Binder design against a CinA-like protein from Actinomycetes

Target sequence: MSTERIEGDAAQPEERVDSDADLEDLCAEIADLADRAGLRIATAESLTAGNIAANLGRAPSSGRWFRGGVVAYAEEVKHGLLRVPDGPVVSEASARAMAAGVADLTGANLAVAVTGEAGPDTDEDVPAGTVWFGLADHGEVTAERVVFDGDPPEVLAATIEHSLRLLRDHGRERAR

Starting binder sequence: MSRERITLEELERLLSRYPDRIVDALEEGIGVVIFLPLDGKLVAFRRPDPDDDEFVFEIVGEIPER

In silico complex, binder last:
């Protein structure tokens, strides 16, 4: 049996996603970590259109730890609501600001943000499949860039999984 | 699959236990959607017409008990 392969360095850990059950398992672990470590989790999305929030919101007891998610379609919303600085929205600065902004808006102590170009056309000077991930964790803000291979649905699926893994990994650190 | 139109007053009532900034963001929010867990359901809120004081919520899923 062959498995679907998604190319890219940081977006493809040695595991492969081949079902919604894998995302459910990630979200169940995030819920357990949130209970144990007192996490309040939020999301800021653009290209994924709320699908990260939807996965988290369906997780067990999410009303206790999921603070909500923002999908910001318009650049004015990114700049005004999430305080993204002027300049490219698919960028390190944008991802950092989106994560910090949604954490501040919702009172979350752990937030993930995504901004990117799923393709095939790009509106900014970045390769199709480029996604910046922002993470705000108890006031520390970091960012990571990944260029995923694949068509737009594959890029979106990989983006969702990677976001959930970032939350899980940071939750594990907090629950030690 | 339920979608309902609600007023600002009803939005404020539904979200009374959340910080006021959530309601404020929806009032500002041309092109924003906010997802919240509410009463055992995942609900999406948006403002479809910036010239109206009507908001829309949509139930997008059930929150499992376990």
């Amino acid at each position: 049996m062959s498995t679907e392969r998604i190319e890219g360095d940081a977006a493809q850990p040695e595991e492969r996603v081949d079902s919604d059950a894998d995302l459910e398992d990630l979200c169940a672990e995030i819920a357990d970590l949130a209970d144990r470590a007192g996490l309040r989790i939020a999301t800021a999305e653009s290209l994924t259109a709320g699908n990260i929030a939807a996965n988290l919101g369906r997780a067990p007891s999410s009303g206790r730890w999921f603070r909500g998610g923002v999908v910001a379609y318009a650049e004015e919303v990114k700049h005004g609501l999430l305080r993204v600085p002027d300049g490219p929205v698919v960028s390190e600065a944008s991802a950092r600001a989106m994560a910090a902004g949604v954490a501040d808006l919702t009172g979350a102590n752990l937030a993930v943000a995504v901004t990117g170009e799923a393709g095939p056309d790009t509106d900014e000077d970045v390769p199709a499949g480029t996604v910046w991930f922002g993470l705000a964790d108890h006031g520390e803000v970091t960012a990571e860039r990944v260029v995923f291979d694949g068509d737009p649905p594959e890029v979106l699926a990989a983006t969702i999984e990677h976001s959930l893994r970032l939350l899980r990994d940071h939750g594990r650190e907090r629950a030690r | 699959m339920s979608r309902e139109r609600i007023t600002l007053e009803e939005l404020e009532r539904l979200l009374s236990r959340y910080p006021d900034r959530i309601v404020d963001a929806l009032e500002e929010g041309i092109g924003v959607v906010i997802f919240l867990p509410l009463d055992g359901k995942l609900v999406a809120f948006r403002r479809p017409d910036p010239d109206d004081d009507e908001f829309v919520f949509e139930i997008v899923g059930e929150i499992p008990e376990r």

All structures and outcomes here come from computed predictions, with nothing measured by experiment.

Mutant 1. Changing Gly31 to Tyr, in a binder loop, ranked worse than the starting design, which remained the best design so far. The edit put a large aromatic ring where there had been no side chain, but neither version could be placed reliably on the target, so contacts offered no explanation.

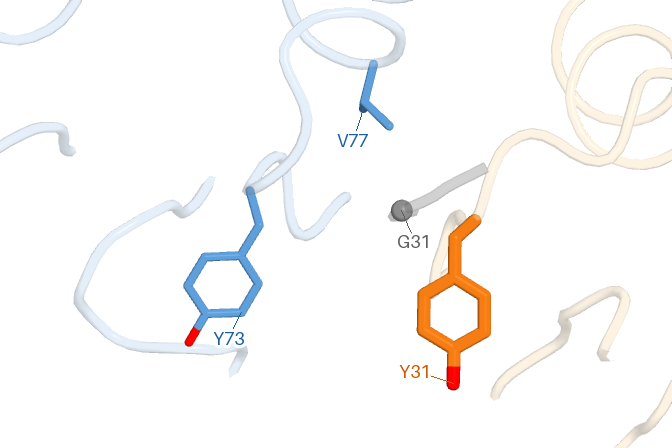
Gly31 to Tyr near target Tyr73 and Val77, with the old residue in gray, the new side chain in orange and target residues in blue. Throughout, dashed lines are the polar contacts of just the one model drawn; only those that persist from model to model count as bonds in the text.

Mutant 2. Ile22 to His in the binder's second helix, with Phe35 to Val in its second strand, was predicted to be harmful, and both were dropped. Each edit reduced the nonpolar surface available for packing, although the binding mode stayed uncertain and neither could be blamed individually.

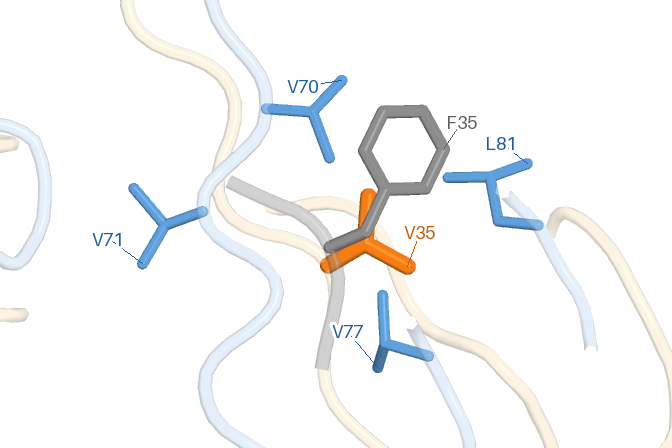
Phe35 to Val near target Val70, Val71, Val77 and Leu81, with the old binder superimposed on the new pose.

Mutant 3. Val32 to Gln, in a binder loop, also ranked worse than the start and was discarded. A compact hydrophobic side chain became longer and polar, but there was still no dependable complex from which to read a cause.

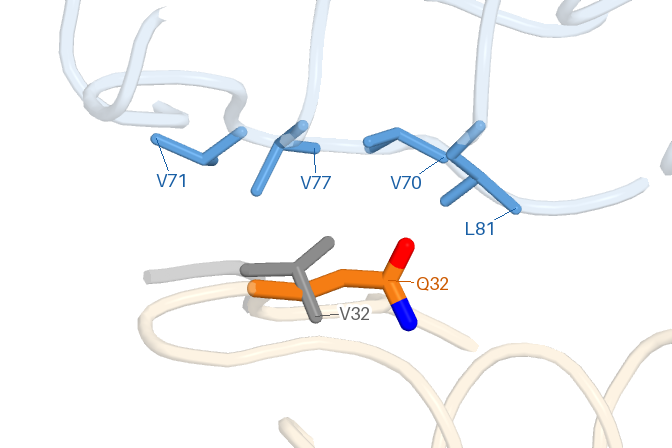
Val32 to Gln beside target Val70, Val71, Val77 and Leu81.

Mutant 4. Glu4 to Arg in the binder's first strand, with Glu62 to Val in its fourth, ranked better and became the best design so far. The binder now had a credible placement, yet neither new residue touched the target consistently. Removing two negative charges and adding a positive one may have helped the fold or overall electrostatics, but the two edits' effects were not separated.

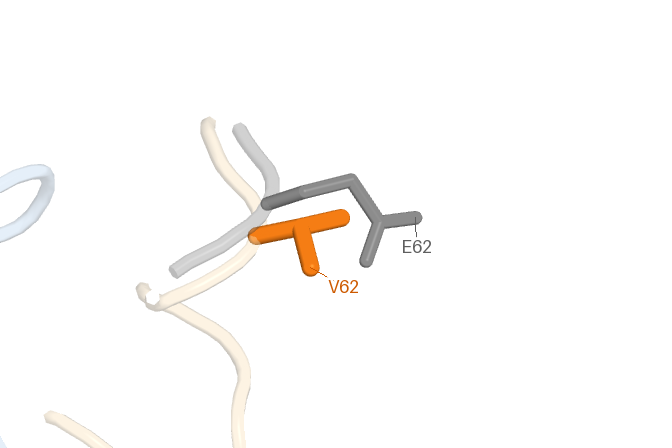
Glu62 to Val, with no target residue near enough to draw.

Mutant 5. With Gly31 to Val, the design was expected to be a far weaker binder, so glycine stayed. Its backbone had formed a hydrogen bond with the backbone of target Tyr73, whereas the valine version had no reliable placement. Glycine fits tight spaces and adopts backbone angles that a branched residue resists, and this loop may have needed either property.

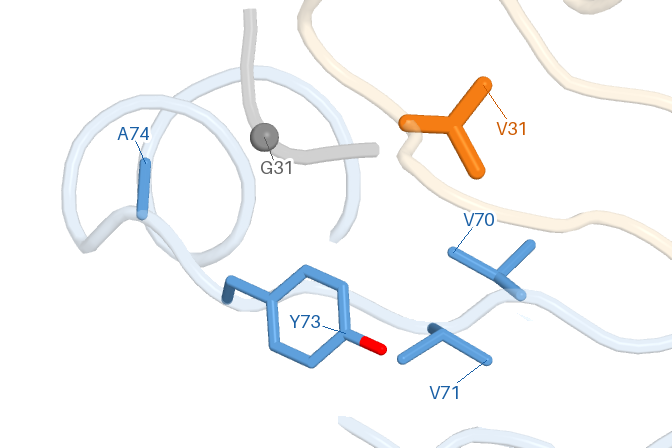
Gly31 to Val, overlaid on the earlier design's pose, with target Val70, Val71, Tyr73 and Ala74.

Mutant 6. Leu42 to Trp, in the binder's third strand, was predicted to be harmless but no improvement, and leucine was retained. Leucine had rested against target Ala54, Gly57 and Phe66. Tryptophan traded Ala54 for target Ser62 and made hydrogen bonds to Ser62 and the Gly57 backbone. Elsewhere, binder Pro19 settled against target Leu105 and binder Ile63 shifted from target Ser61 to Gly63, while binder Pro37 lost target Gly63 and Phe66. The gains and losses around the larger ring apparently cancelled.

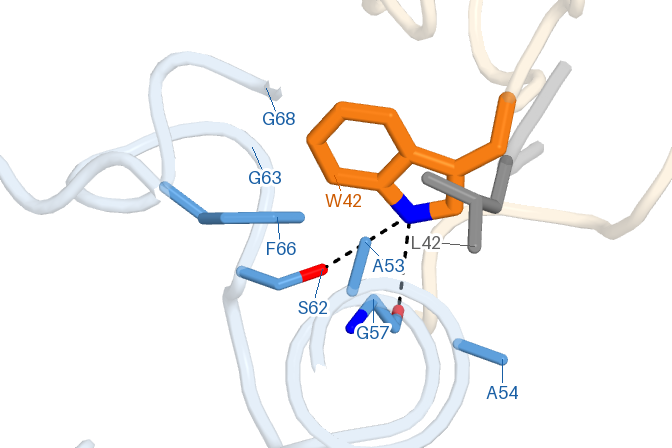
Leu42 to Trp among target residues including Ala54, Gly57, Ser62 and Phe66.

Mutant 7. Pairing Ile22 to Ala with Leu42 to Pro was predicted to weaken binding greatly, and neither edit was kept. Binder Ile22 had leaned on target Leu105, and Leu42 on target Ala54, Gly57 and Phe66; afterward the binding mode was unresolved. Alanine has little hydrophobic reach, and proline lacks the backbone NH used in strand pairing, so either could have been responsible.

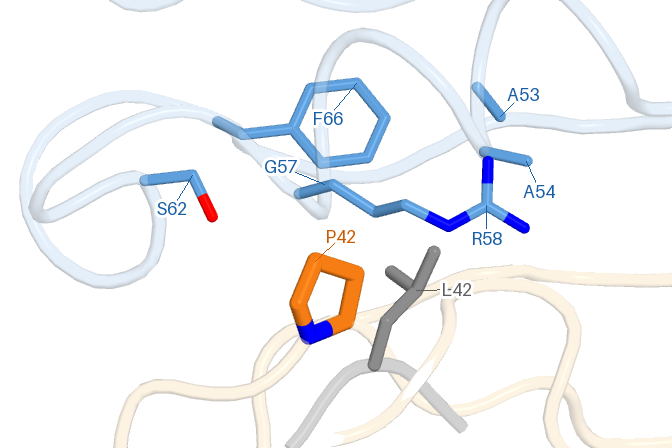
Leu42 to Pro, overlaid on the earlier design's pose, near target Ala54, Gly57 and Phe66.

Mutant 8. Pro19 to Ile in a binder loop, with Val33 to Ile in the second strand, ranked far worse and was set aside. Pro19 had only grazed target Leu105, while Val33 had both packed against target Val71 and paired with its backbone. No trustworthy complex remained. Losing proline's rigidity or crowding the strand might have done this, and this mutant alone could not distinguish them.

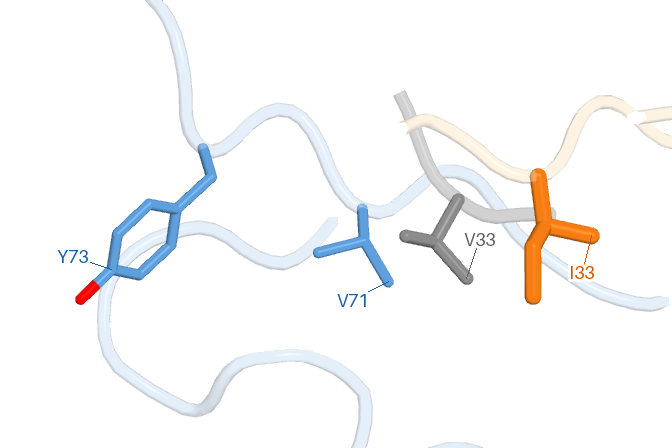
Val33 to Ile beside target Val71 and Tyr73.

Mutant 9. Gly31 to Tyr, now tried in the binder carrying Arg4 and Val62, again ranked worse and was rejected. The arrangement in which Gly31 bonded to the backbone of target Tyr73 gave way to an uncertain one. Since both a ring and a small branched side chain had fared poorly, the loop probably depended on glycine itself.

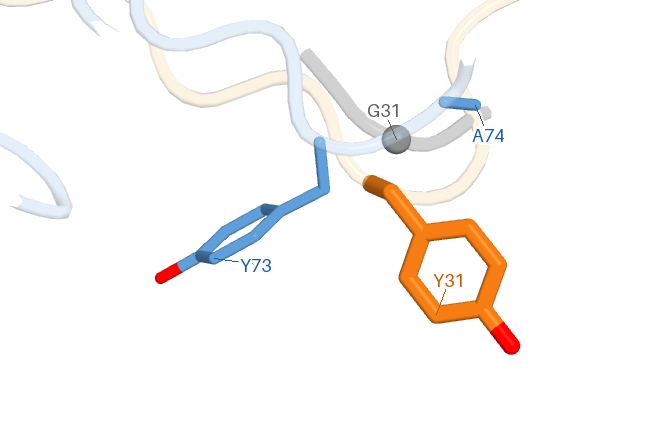
Gly31 to Tyr beside target Tyr73 and Ala74.

Mutant 10. Arg21 to Ser, in the binder's second helix, was predicted to weaken binding, so arginine stayed. It had formed a salt bridge with target Asp104, donated a hydrogen bond to the backbone of target Leu81 and lain against target Leu105. With short, uncharged serine, the binder could not be positioned with confidence. Arginine's reach and charge seemingly outweighed any repulsion from nearby target Arg83.

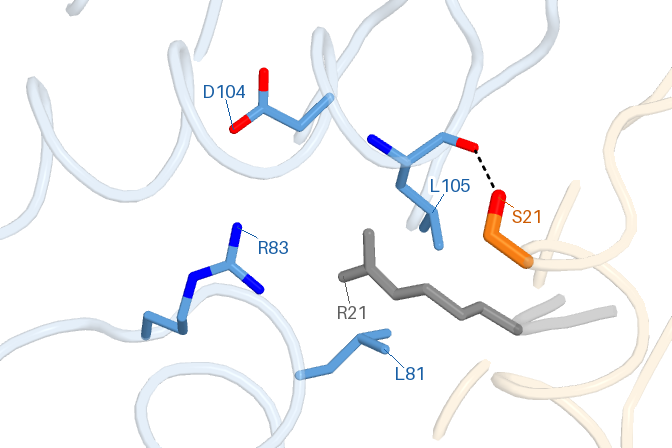
Arg21 to Ser with target Leu81, Arg83, Asp104 and Leu105.

Mutant 11. Val23 to Phe, in the same helix, was predicted to be helpful and was carried into the best design so far. Neither residue made a persistent contact with the target, so the interface did not explain the gain. The larger ring may have improved packing within the binder.

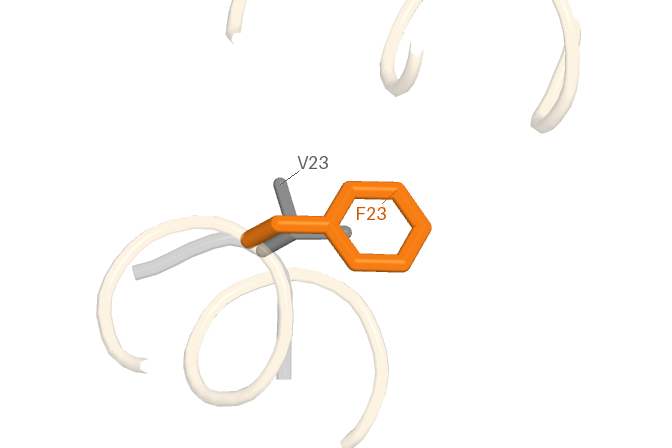
Val23 to Phe, with no target residue within drawing range.

Mutant 12. Gly31 to Leu and Glu65 to Gln, both in binder loops, together ranked far worse and were dropped. Gly31 had made its backbone bond with target Tyr73, and Glu65 had just brushed target Ser61; the mutant had no convincing placement. The earlier Gly31 edits made leucine the likelier cause, although removing the charge of Glu65 was not tested alone.

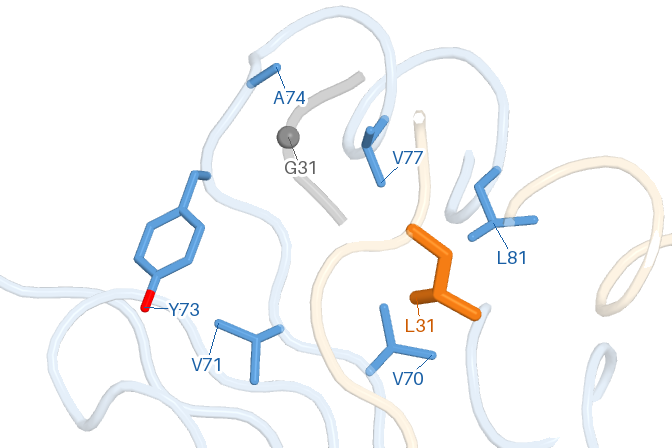
Gly31 to Leu, overlaid on the earlier design's pose, near target Val71, Tyr73, Ala74 and Val77.

Mutant 13. Gly29 to Tyr, in the loop after the binder's second helix, was predicted to strengthen binding greatly and gave the new best design so far. Glycine had made no lasting target contact. Tyrosine lay against target Glu76, Val77, Gly80 and Leu81 and formed a hydrogen bond with the Gly80 backbone. A glycine in a helix leaves the backbone exposed, which plausibly made room for a flat ring with a polar tip. Binder Arg21 lost its bond to the backbone of target Leu81, apparently an affordable cost.

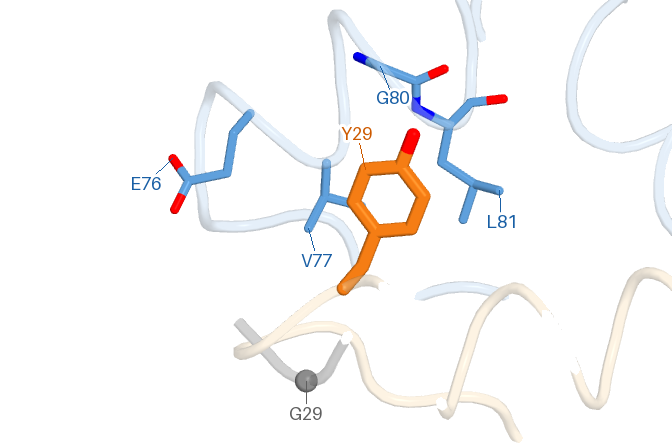
Gly29 to Tyr with target Glu76, Val77, Gly80 and Leu81.

Mutant 14. Phe35 to Tyr, in the binder's second strand, ranked about the same and was not adopted. Both rings sat against target Gly50, Ala53 and Val71, and both residues paired with the backbone of target Gly69. Target Tyr73 regained a backbone bond with binder Gly31 and picked up packing from binder Val33, while binder Tyr29 lost its bond to target Gly80. The added hydroxyl seemed tolerated but found no bonding partner on the target.

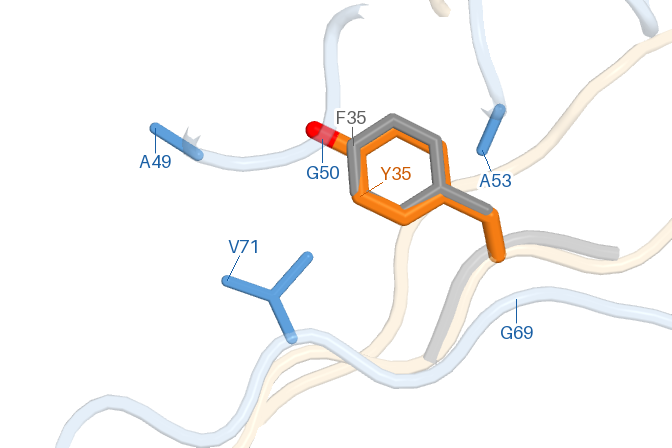
Phe35 to Tyr with target Ala49, Gly50, Ala53, Gly69 and Val71.

Mutant 15. Phe35 to Thr was expected to give a weaker binder, and phenylalanine stayed. Threonine preserved the backbone bond with target Gly69 but lost the packing against target Gly50, Ala53 and Val71. Binder Pro64 also lost contact with target Pro60. Taken with the tyrosine result, this suggested that strand pairing was only part of the job, and that a large ring was useful for reaching these small target residues.

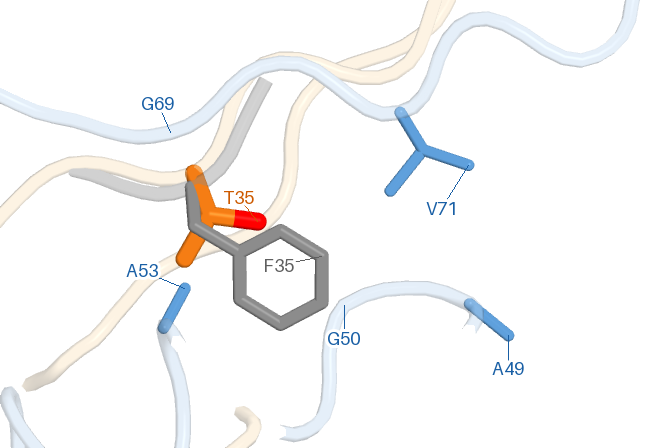
Phe35 to Thr with target Ala49, Gly50, Ala53, Gly69 and Val71.

Mutant 16. Val33 to Ile, this time alone, left the ranking essentially unchanged, and valine was retained. Isoleucine kept both the packing and the backbone bond with target Val71, though binder Pro64 no longer touched target Pro60. The extra carbon seemed to fit, which pointed toward Pro19 to Ile as the problem in mutant 8, with the caveat that the binder had since changed elsewhere.

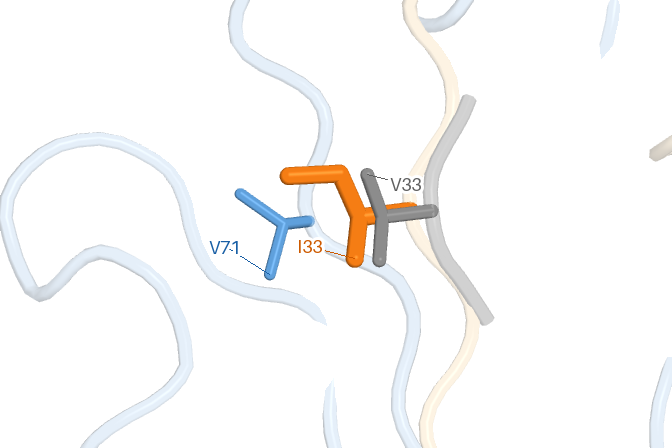
Val33 to Ile beside target Val71.

Mutant 17. Ala25 to Glu in the binder's second helix, with Tyr29 to Phe in the following loop, was predicted to be very harmful, and both were discarded. Ala25 had touched target Leu81, and Tyr29 had covered the same target helix while bonding to its Gly80 backbone. The mutant's binding mode was uncertain. A charge beside hydrophobic Leu81, the loss of tyrosine's hydroxyl, or both could have been responsible.

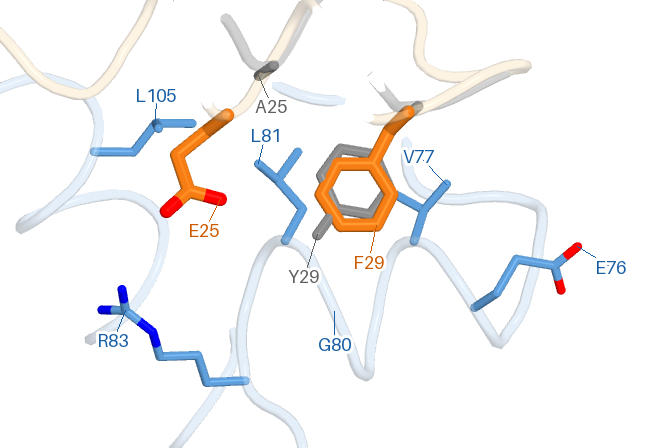
Tyr29 to Phe and Ala25 to Glu with target Glu76, Val77, Gly80, Leu81, Arg83 and Leu105.

The best design overall was mutant 13, which carried Glu4 to Arg, Val23 to Phe, Gly29 to Tyr and Glu62 to Val. It ranked far better than the start and had a confidently predicted interface.

Final binder sequence: MSRRRITLEELERLLSRYPDRIFDALEEYIGVVIFLPLDGKLVAFRRPDPDDDEFVFEIVGVIPER

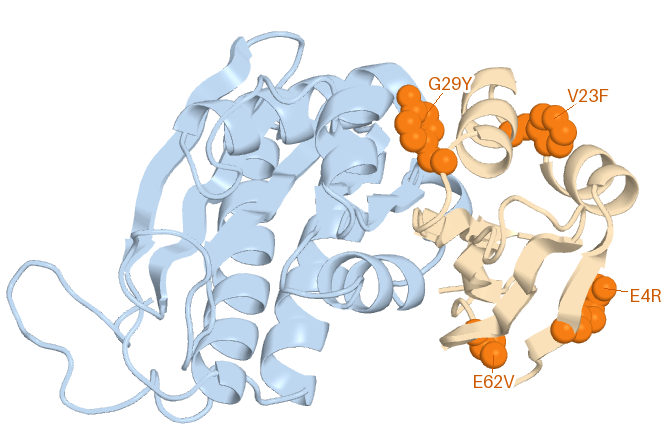
The whole final complex, with the target in pale blue, the binder in pale orange and side chains that differ from the start as orange spheres.

For this target, the predictions favored a binder strand that paired with the target's backbone, joining binder Val33 to target Val71 and binder Phe35 to target Gly69. Position 33 accepted valine or isoleucine, while position 35 did best with an aromatic ring. On one side, they favored binder Tyr29 against the target helix around Gly80 and a long, positive Arg21 near target Asp104 and Leu105. Nonpolar binder residues filled out that patch, with Ile22, Ala25 and Val32 meeting target Leu105, Leu81 and Val77, respectively. On the other side, leucine or tryptophan at binder position 42 covered target Gly57 and Phe66. Binder Pro37 also met Phe66, and binder residues 63 to 65 lay around target Ser61, though their preferences were not isolated.

The predictions argued against replacing binder Gly31 or shortening Arg21 or Phe35. Glutamine at 32 also fared poorly, in a design whose placement was uncertain. Proline at 42, glutamate at 25, phenylalanine at 29 and replacements of Pro19 or Ile22 were suspect, but only from paired edits. Away from the interface, the predictions favored keeping binder Phe23 and the combination of Arg4 and Val62, for reasons the contacts did not reveal.